A binder for this site on 3-phosphoglycerate dehydrogenase, from an unclassified Candidatus Bathyarchaeota, faced a problem of mixed chemistry. Helices, a short strand and loops placed greasy side chains beside charged ones and exposed backbone. Covering such a surface sheds water, so any polar group buried along the way generally needs a new partner.

Target sequence, possibly one domain of the enzyme: MRVLVCDPVKNVGIEMLREAGFEVDVRPEITPDQLSRVIRNYDVLIVRSRTKVTRQLIERAERLKVIGRAGVGLDNIDVEAAEKRGITVLNTPEAPADSTAELTIGLILALARKIPSADKSMKEGRWL

Starting binder, a 118-residue nanobody: QVQLVETGGGLVQPGGSLKLSCAASGSTFNILSMGWYRQAPGKQRELVATMLINGTIYSEDSVKGRFTISRDNAKNTVYLQMNSLKPEDTAVYYCNAIQLRRRSEDYWGQGTQVTVSS

Co-folded model of the target and the binder:
Amino acid sequence: MRVLVCDPVKNVGIEMLREAGFEVDVRPEITPDQLSRVIRNYDVLIVRSRTKVTRQLIERAERLKVIGRAGVGLDNIDVEAAEKRGITVLNTPEAPADSTAELTIGLILALARKIPSADKSMKEGRWL
Amino acid sequence: QVQLVETGGGLVQPGGSLKLSCAASGSTFNILSMGWYRQAPGKQRELVATMLINGTIYSEDSVKGRFTISRDNAKNTVYLQMNSLKPEDTAVYYCNAIQLRRRSEDYWGQGTQVTVSS
């Protein structure tokens, strides 16, 4: 899976993704035009508040499965547009910004075990 | 919709222990995490400890070594064992669950008071 990180996050979060086998591109200064041109190549988009995930951006996405919002707010994401295209939007409850980034990434990793591979996760305890 | 019920709060002296329980009921499909937040008077609600569906634990630095989160998957219950309690731990403790439906949604219990005072 390919992940695009559009906003600054601590290296711990990036390392978590790479250790889990994700291909991670970190572009914290990506412009809206640049993002529009590359979004079709990514399965996961991670943003904070700076990057706007508009309907127009979502319409250019071809592989996007998950938008992770490192934080509680969703004002920068057109959630309705994402849901209509089957894109999962994840955010976290109120917490300090650094904690929310780690938790959001943890949720993406936990979700990835359910989506890309249905095998083997039966052995780690499940809430279902 | 998931419902969360906390138990185990109370009054305890500094250095004491408490064990909180949170049972999830109702529509418990696709719960991604269950955990604990706390809110002291006049402060913002903050993460204490949470456990993800894959077993990963996140906890606040100030409680590491003193608080232990655990779960009983058969009962859809998460526990918070709180040891070496300090007056600074005084707060309302809220159970939180993140459930994936069309998107991630979080649910909260009503809260249980923990008071650490001599």

All structures and binding changes here came from computer modelling of the interface, and none was measured. Numbering runs sequentially along each chain rather than following an antibody scheme. Every mutation was in the binder and was compared with the current lead, initially the starting nanobody.

## Candidate 1: Tyr58Asp

The model said Tyr58Asp greatly weakened the interface. In the lead, this CDR2 tyrosine lay against the target's Met16, Glu102, Leu103 and Gly106. The variant could not be placed reliably, but swapping a broad ring for a short carboxylate probably removed nonpolar cover and put like charge near Glu102.

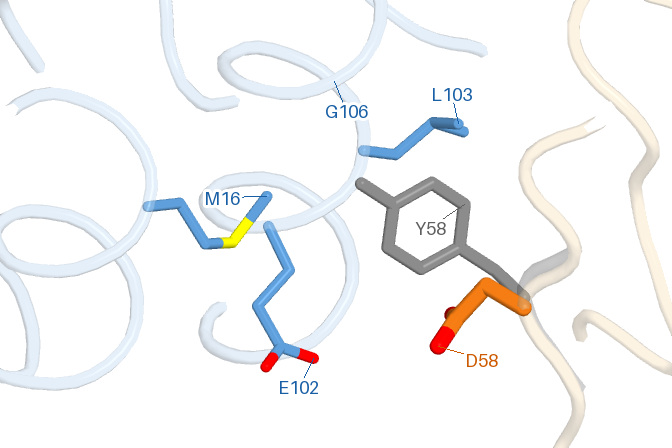
Tyr58Asp overlaid on the earlier pose near target Met16, Glu102, Leu103 and Gly106, with the old side chain gray, the new one orange and target residues blue. Dashes in these pictures mark polar contacts in a single prediction; the text follows the consensus of the predictions, so the two can differ.

## Candidate 2: Ile31Gln

Engineered into the current lead, Ile31Gln loosened predicted binding. Ile31 in CDR1 had rested on the target's Trp127, and the glutamine version gave no dependable structure. A polar amide was plausibly a poorer partner for the indole ring than a branched hydrocarbon.

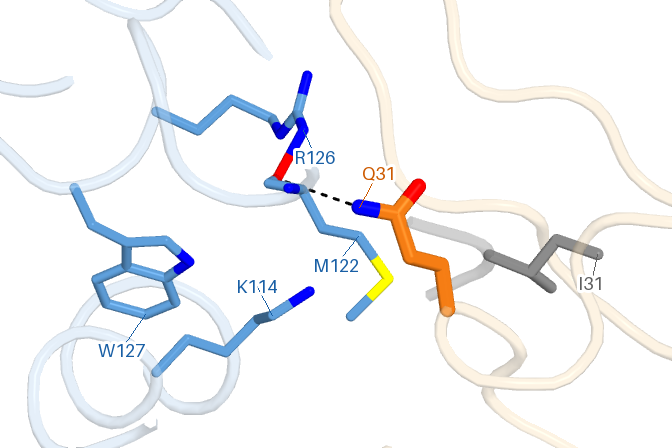
Ile31Gln near target Lys114, Met122, Arg126 and Trp127.

## Candidate 3: Asn54Leu

After Asn54Leu, the computed affinity was much lower. Asn54 in CDR2 had only grazed the target's Ala110 and Arg113, and the variant's placement was uncertain. Such light contacts did not explain the drop, though a larger, greasy residue may have suited this loop poorly.

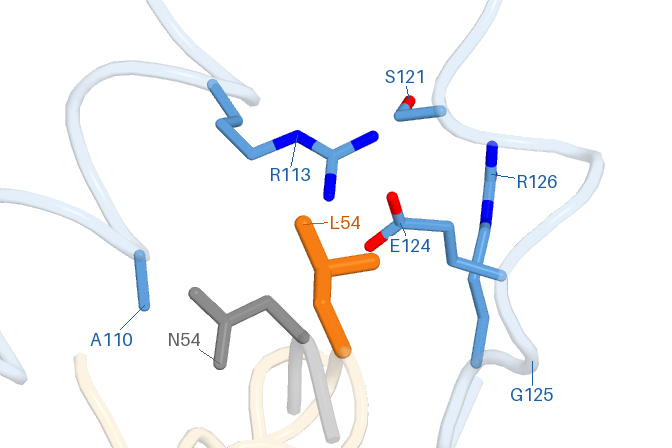
Asn54Leu overlaid on the earlier pose near target Ala110 and Arg113.

## Candidate 4: Phe29Leu, Leu52Pro, Ile98Val

With Phe29Leu, Leu52Pro and Ile98Val together, predicted binding deteriorated sharply. Phe29 in CDR1 had brushed the target's Leu128, Leu52 in CDR2 had sat on its Gly106, and Ile98 in CDR3 had bridged its Pro93 and Leu107. No trustworthy pose emerged. Proline might have distorted CDR2 and valine might have fallen short, but the effects could not be separated.

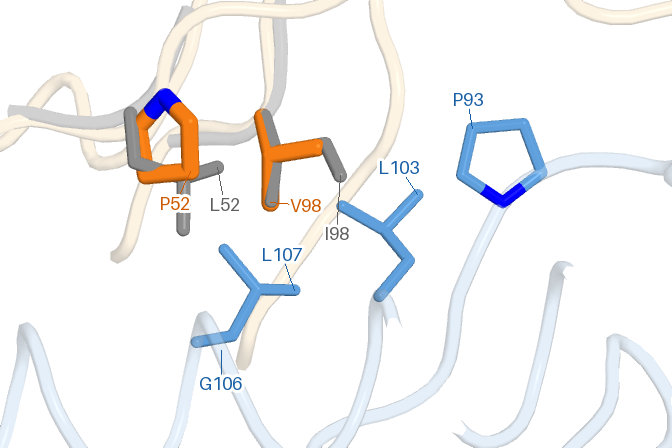
Leu52Pro and Ile98Val overlaid on the earlier pose near target Pro93, Leu103, Gly106 and Leu107.

## Candidate 5: Ser33Pro, Ile98Pro, Leu100Ile

As a result of Ser33Pro, Ile98Pro and Leu100Ile, much of the expected affinity was lost. Besides Ile98's packing, the lead had faint contacts from Ser33 in CDR1 to target Leu107, and from Leu100 in CDR3 to target Thr88, Leu90 and Leu111. The model settled on no clear arrangement. Proline restricts the backbone and removes its NH donor, so adding two could have reshaped the loops.

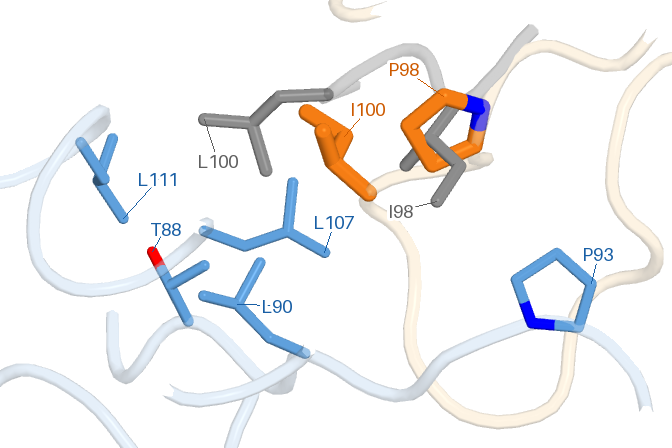
Leu100Ile and Ile98Pro overlaid on the earlier pose near target Leu90, Pro93, Leu107 and Leu111.

## Candidate 6: Thr50Val, Tyr58Gly, Leu100Ala

According to the model, Thr50Val, Tyr58Gly and Leu100Ala left the interface far weaker. Thr50 in CDR2 had only skimmed the target's Leu103, and valine was similar in size. The other two mutations stripped away large side chains that had faced the target. Lost nonpolar surface was a reasonable suspect, although the pose was unreliable and no mutation was isolated.

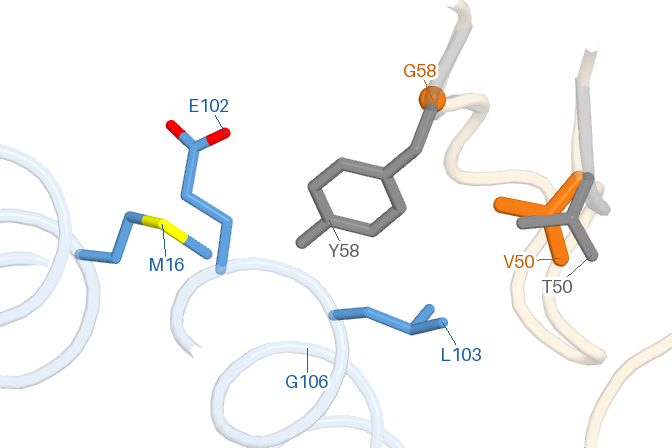
Tyr58Gly and Thr50Val overlaid on the earlier pose near target Met16, Glu102, Leu103 and Gly106.

## Candidate 7: Leu32Gly

Introduced into the current lead, Leu32Gly loosened modelled binding severely. Leu32 in CDR1 had packed against the target's Leu107, and the variant had no convincing docking position. Glycine presumably erased that leucine pairing and may also have made the loop floppier.

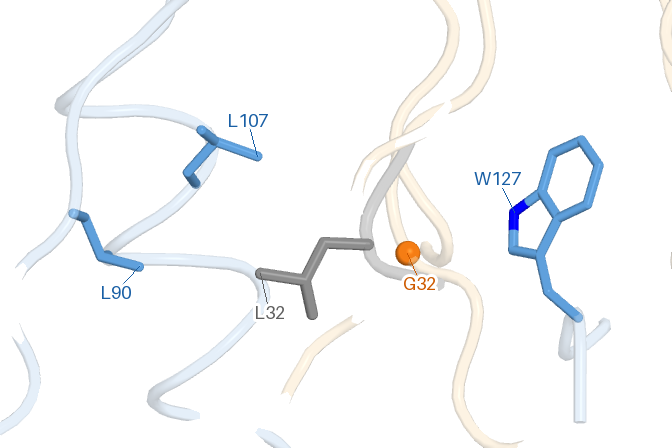
Leu32Gly overlaid on the earlier pose near target Leu90, Leu107 and Trp127.

## Candidate 8: Asp106Ile

After Asp106Ile, the predicted affinity was much higher. The CDR3 aspartate had packed only on the target's Pro93, whereas isoleucine lay along Asn91, Thr92 and Pro93. Elsewhere, the binder's framework Leu47 gained contact with target Ser99, while its Tyr58 lost target Leu103.

Aspartate had made no salt bridge to repay the cost of shedding water. Isoleucine probably avoided that penalty while covering more of the loop. This became the current lead.

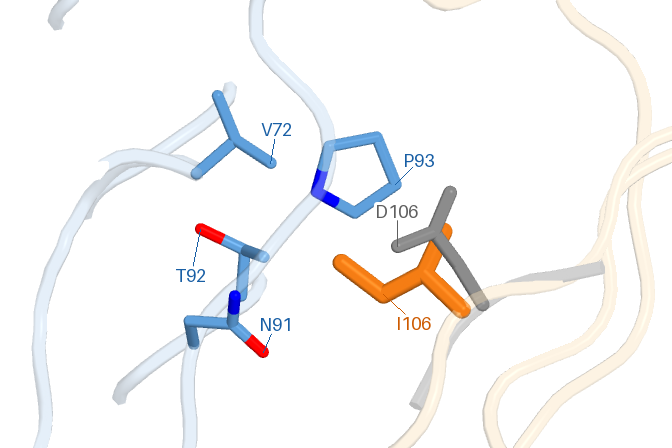
Asp106Ile near target Val72, Asn91, Thr92 and Pro93.

## Candidate 9: Ile106Ser

The takeaway for Ile106Ser was that computed binding deteriorated. Serine gave up the target's Asn91 and Thr92 and hardly reached Pro93. Binder Leu32 and Leu47 also lost target Leu107 and Ser99, respectively, although binder Asn73 picked up target Leu128. Being uncharged was apparently not enough at this position, which seemed to need nonpolar bulk too. Ile106 stayed.

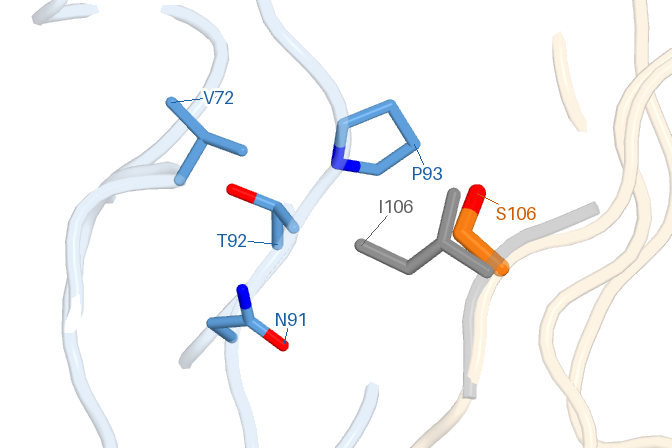
Ile106Ser near target Val72, Asn91, Thr92 and Pro93.

## Candidate 10: Tyr58Ile

Tyr58Ile brought a gain in expected affinity. In the current lead, tyrosine touched the target's Met16 and Gly106, while isoleucine packed on Glu102 and Leu103 instead. Set beside the aspartate result, this suggested that the position favored an uncharged, greasy side chain but did not require a ring. Ile58 was carried forward with Ile106.

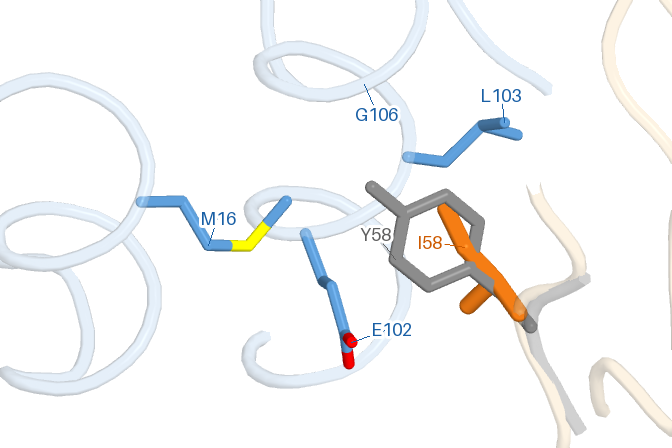
Tyr58Ile near target Met16, Glu102, Leu103 and Gly106.

## Candidate 11: Ser104Ala

The model indicated that Ser104Ala weakened the interface drastically. Ser104 in CDR3 had formed a backbone-to-backbone hydrogen bond with the target's Val89, packed on Leu90, and hydrogen bonded to both the backbone and side chain of Asn91. The variant's pose was unresolved. Since alanine differs only by the missing hydroxyl, that group likely helped pin CDR3 against the target's strand.

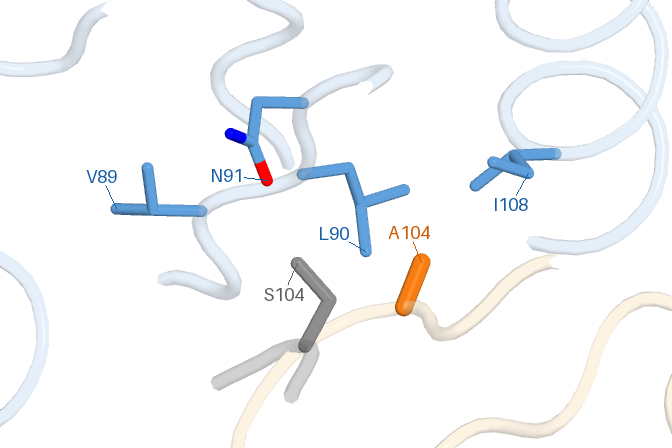
Ser104Ala near target Val89, Leu90 and Asn91.

## Candidate 12: Asn54Asp

Built into the current lead, Asn54Asp roughly preserved predicted binding. Asparagine had by now packed on the target's Ala110, while aspartate only brushed Ala110 and Arg113, with no salt bridge. Given the leucine result, a small polar shape seemed to matter more here than charge. The lead kept Asn54.

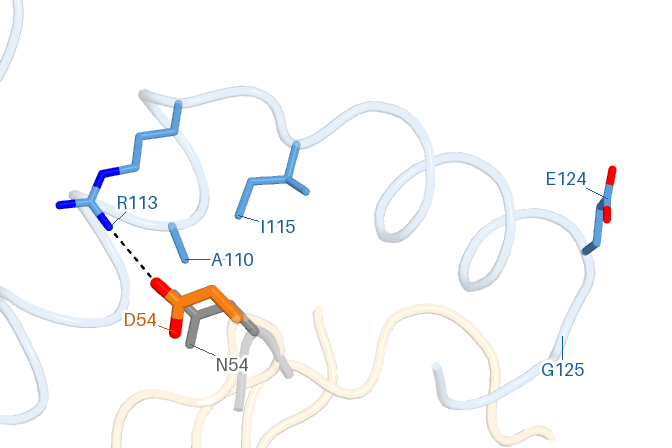
Asn54Asp near target Ala110, Arg113 and Glu124.

## Candidate 13: Ser104Asp

After Ser104Asp, the modelled affinity was far lower. Aspartate packed on the target's Leu90 and Asn91 and kept a hydrogen bond to the Asn91 backbone, but lost those to Val89 and the Asn91 side chain. Binder Ile98 and Leu100 also came away from target Leu107 and Leu111, respectively. Neither alanine nor aspartate could stand in, which pointed to a need for serine's compact hydroxyl, both a donor and an acceptor.

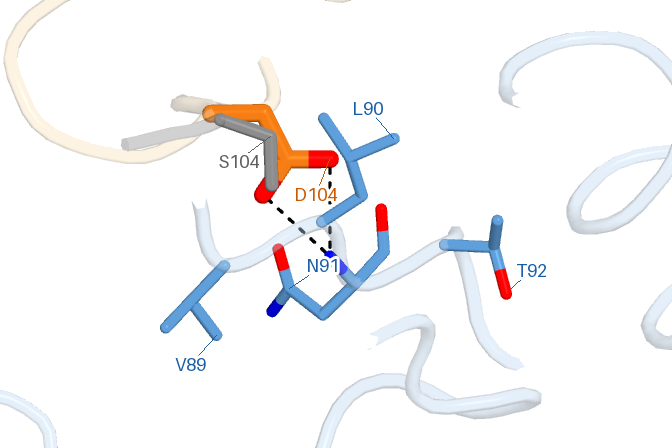
Ser104Asp near target Val89, Leu90, Asn91 and Thr92.

## Candidate 14: Leu100Thr

For Leu100Thr, the upshot was poorer predicted binding. Leucine had reached the target's Leu111 in the current lead, whereas threonine packed on Leu90. A shorter, partly polar side chain probably covered this leucine-rich patch less well. Leu100 was retained.

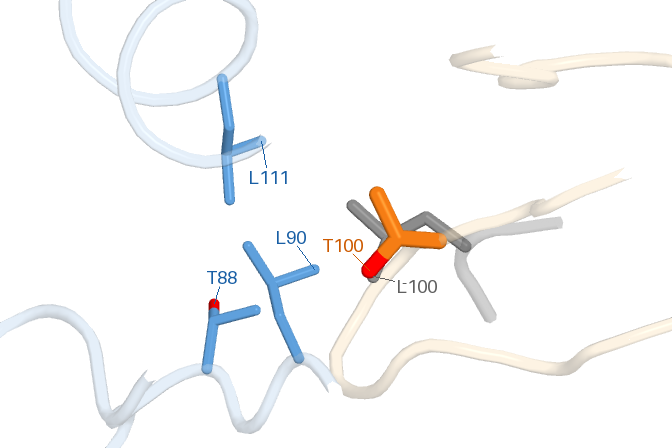
Leu100Thr near target Thr88, Leu90 and Leu111.

## Candidate 15: Phe29Ser, Leu52Phe, Thr56Leu

As a result of Phe29Ser, Leu52Phe and Thr56Leu, computed affinity rose. Position 29 had no consistent target contact before or after. Leu52 had touched only the target's Gly106, but phenylalanine spread over Leu103, Gly106, Leu107 and Ala110. Leu56 in CDR2 reached target Met16, where threonine had made no lasting contact. Meanwhile, binder Ile58 lost target Leu103 and binder Leu100 lost target Leu111.

Glycine and alanine leave a shallow space on a helix that could suit a flat ring. Broader nonpolar coverage was the likely benefit, but no single mutation could take the credit. All three entered the current lead.

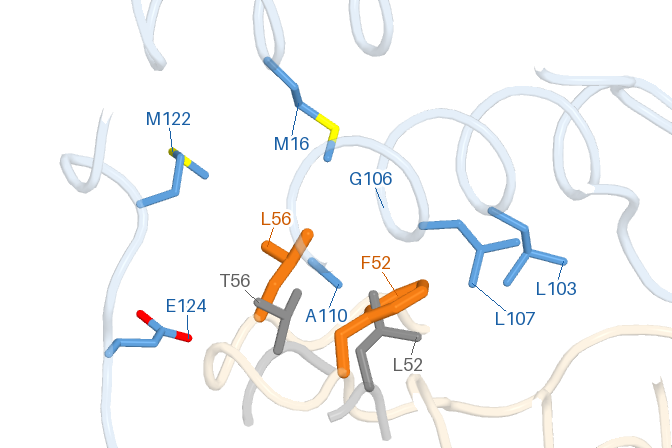
Leu52Phe and Thr56Leu near target Met16, Leu103, Gly106, Leu107 and Ala110.

## Candidate 16: Thr50Tyr, Asn54Arg, Ile106Gln

In the model, Thr50Tyr, Asn54Arg and Ile106Gln weakened the interface substantially. Tyr50 firmed up a marginal contact with the target's Leu103, and binder Asn96 gained target Pro93. Position 54 moved from target Ala110 to Arg113, pairing two positive charges. Gln106 kept target Pro93 and hydrogen bonded to the Thr92 backbone, but lost isoleucine's packing on Asn91 and Thr92. Repulsion, lost packing or both may have outweighed the new contacts.

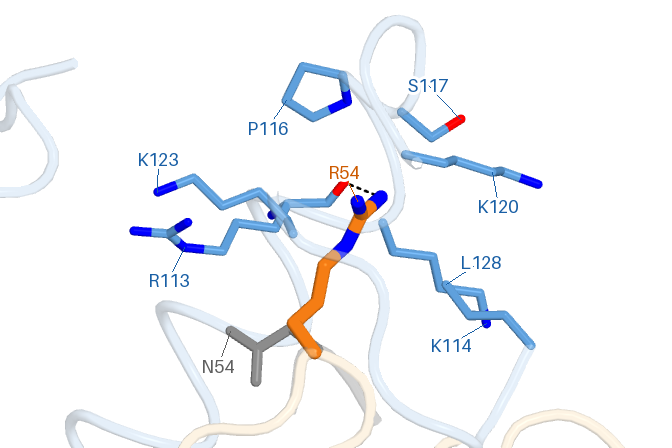
Asn54Arg near target Arg113, Lys114 and Lys120.

## Candidate 17: Gly55Arg

Placed in the current lead, Gly55Arg left expected binding about the same. This CDR2 glycine had no regular target contact, and arginine reached the target's Leu128 without forming a salt bridge. Touching the end of the target chain apparently added little, and Gly55 was kept.

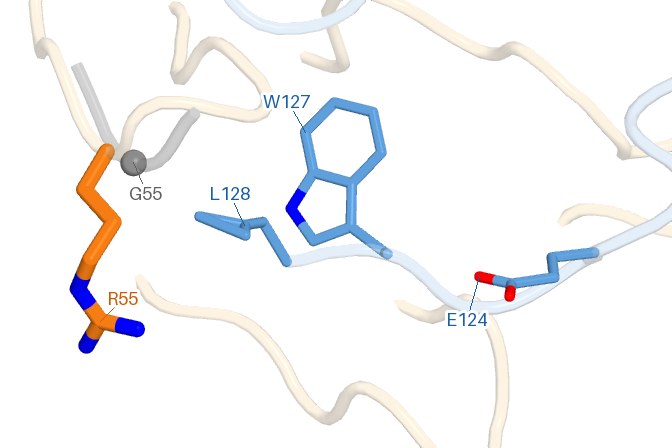
Gly55Arg near target Glu124, Trp127 and Leu128.

## Candidate 18: Leu56Phe, Ile57Tyr, Ile106Leu

After Leu56Phe, Ile57Tyr and Ile106Leu, the predicted affinity was much lower. Phe56 still met the target's Met16, and neighboring position 57 made no steady contact either way. Leu106 held target Pro93 but lost Asn91 and Thr92, while binder Thr50 and Leu100 gained target Leu103 and Thr88, respectively. Isoleucine's branching close to the backbone may have fitted that loop better, although either new ring could also have contributed.

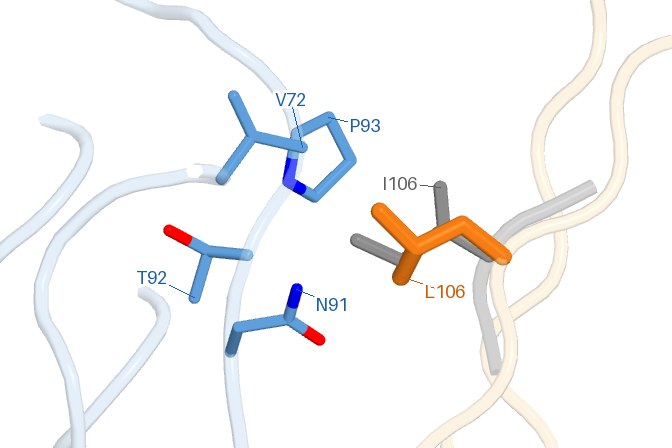
Ile106Leu near target Val72, Asn91, Thr92 and Pro93.

## What the target wanted from a binder

The best design was candidate 15, carrying Phe29Ser, Leu52Phe, Thr56Leu, Tyr58Ile and Asp106Ile. It had a confidently modelled interface and was predicted to bind far better than the starting nanobody.

Its sequence: QVQLVETGGGLVQPGGSLKLSCAASGSTSNILSMGWYRQAPGKQRELVATMFINGLIISEDSVKGRFTISRDNAKNTVYLQMNSLKPEDTAVYYCNAIQLRRRSEIYWGQGTQVTVSS

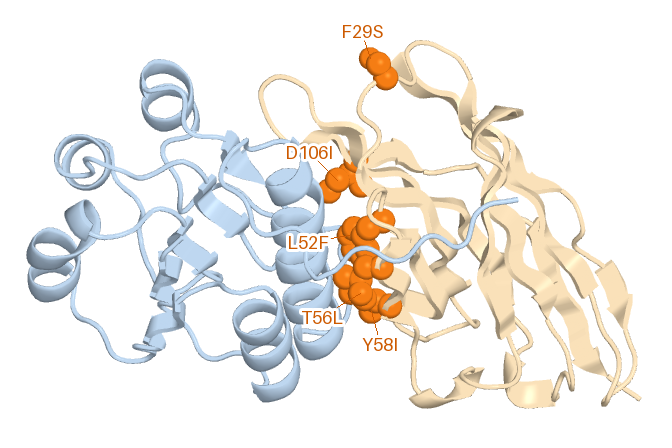
The final complex, with the target pale blue, the binder pale orange and side chains differing from the start as orange spheres.

The predictions favored a precise polar anchor surrounded by nonpolar packing. In CDR3, that meant Ser104 hydrogen bonding to target Val89 and Asn91, with Ile106 along target Asn91 to Pro93. Leucine was preferred over threonine at binder position 100. Binder Arg102 and Arg103 formed salt bridges with target Glu83, and framework Tyr37 and Trp108 packed on target Pro93, though none of these four was varied.

On the helical face, the model favored binder Leu32 against target Leu107 and Ile58 against target Glu102. Phe52 over target Leu103 to Ala110 and Leu56 on target Met16 were supported only as part of a combined change. Binder position 54 suited a small polar residue, and position 31 did better with isoleucine than glutamine.

The predictions argued against aspartate at binder positions 58, 104 and 106, leucine at 54, and shrinking the side chain at 32, 104 or 106. Combinations that added loop prolines or set arginine beside target Arg113 also fared badly, although the individual causes remained uncertain.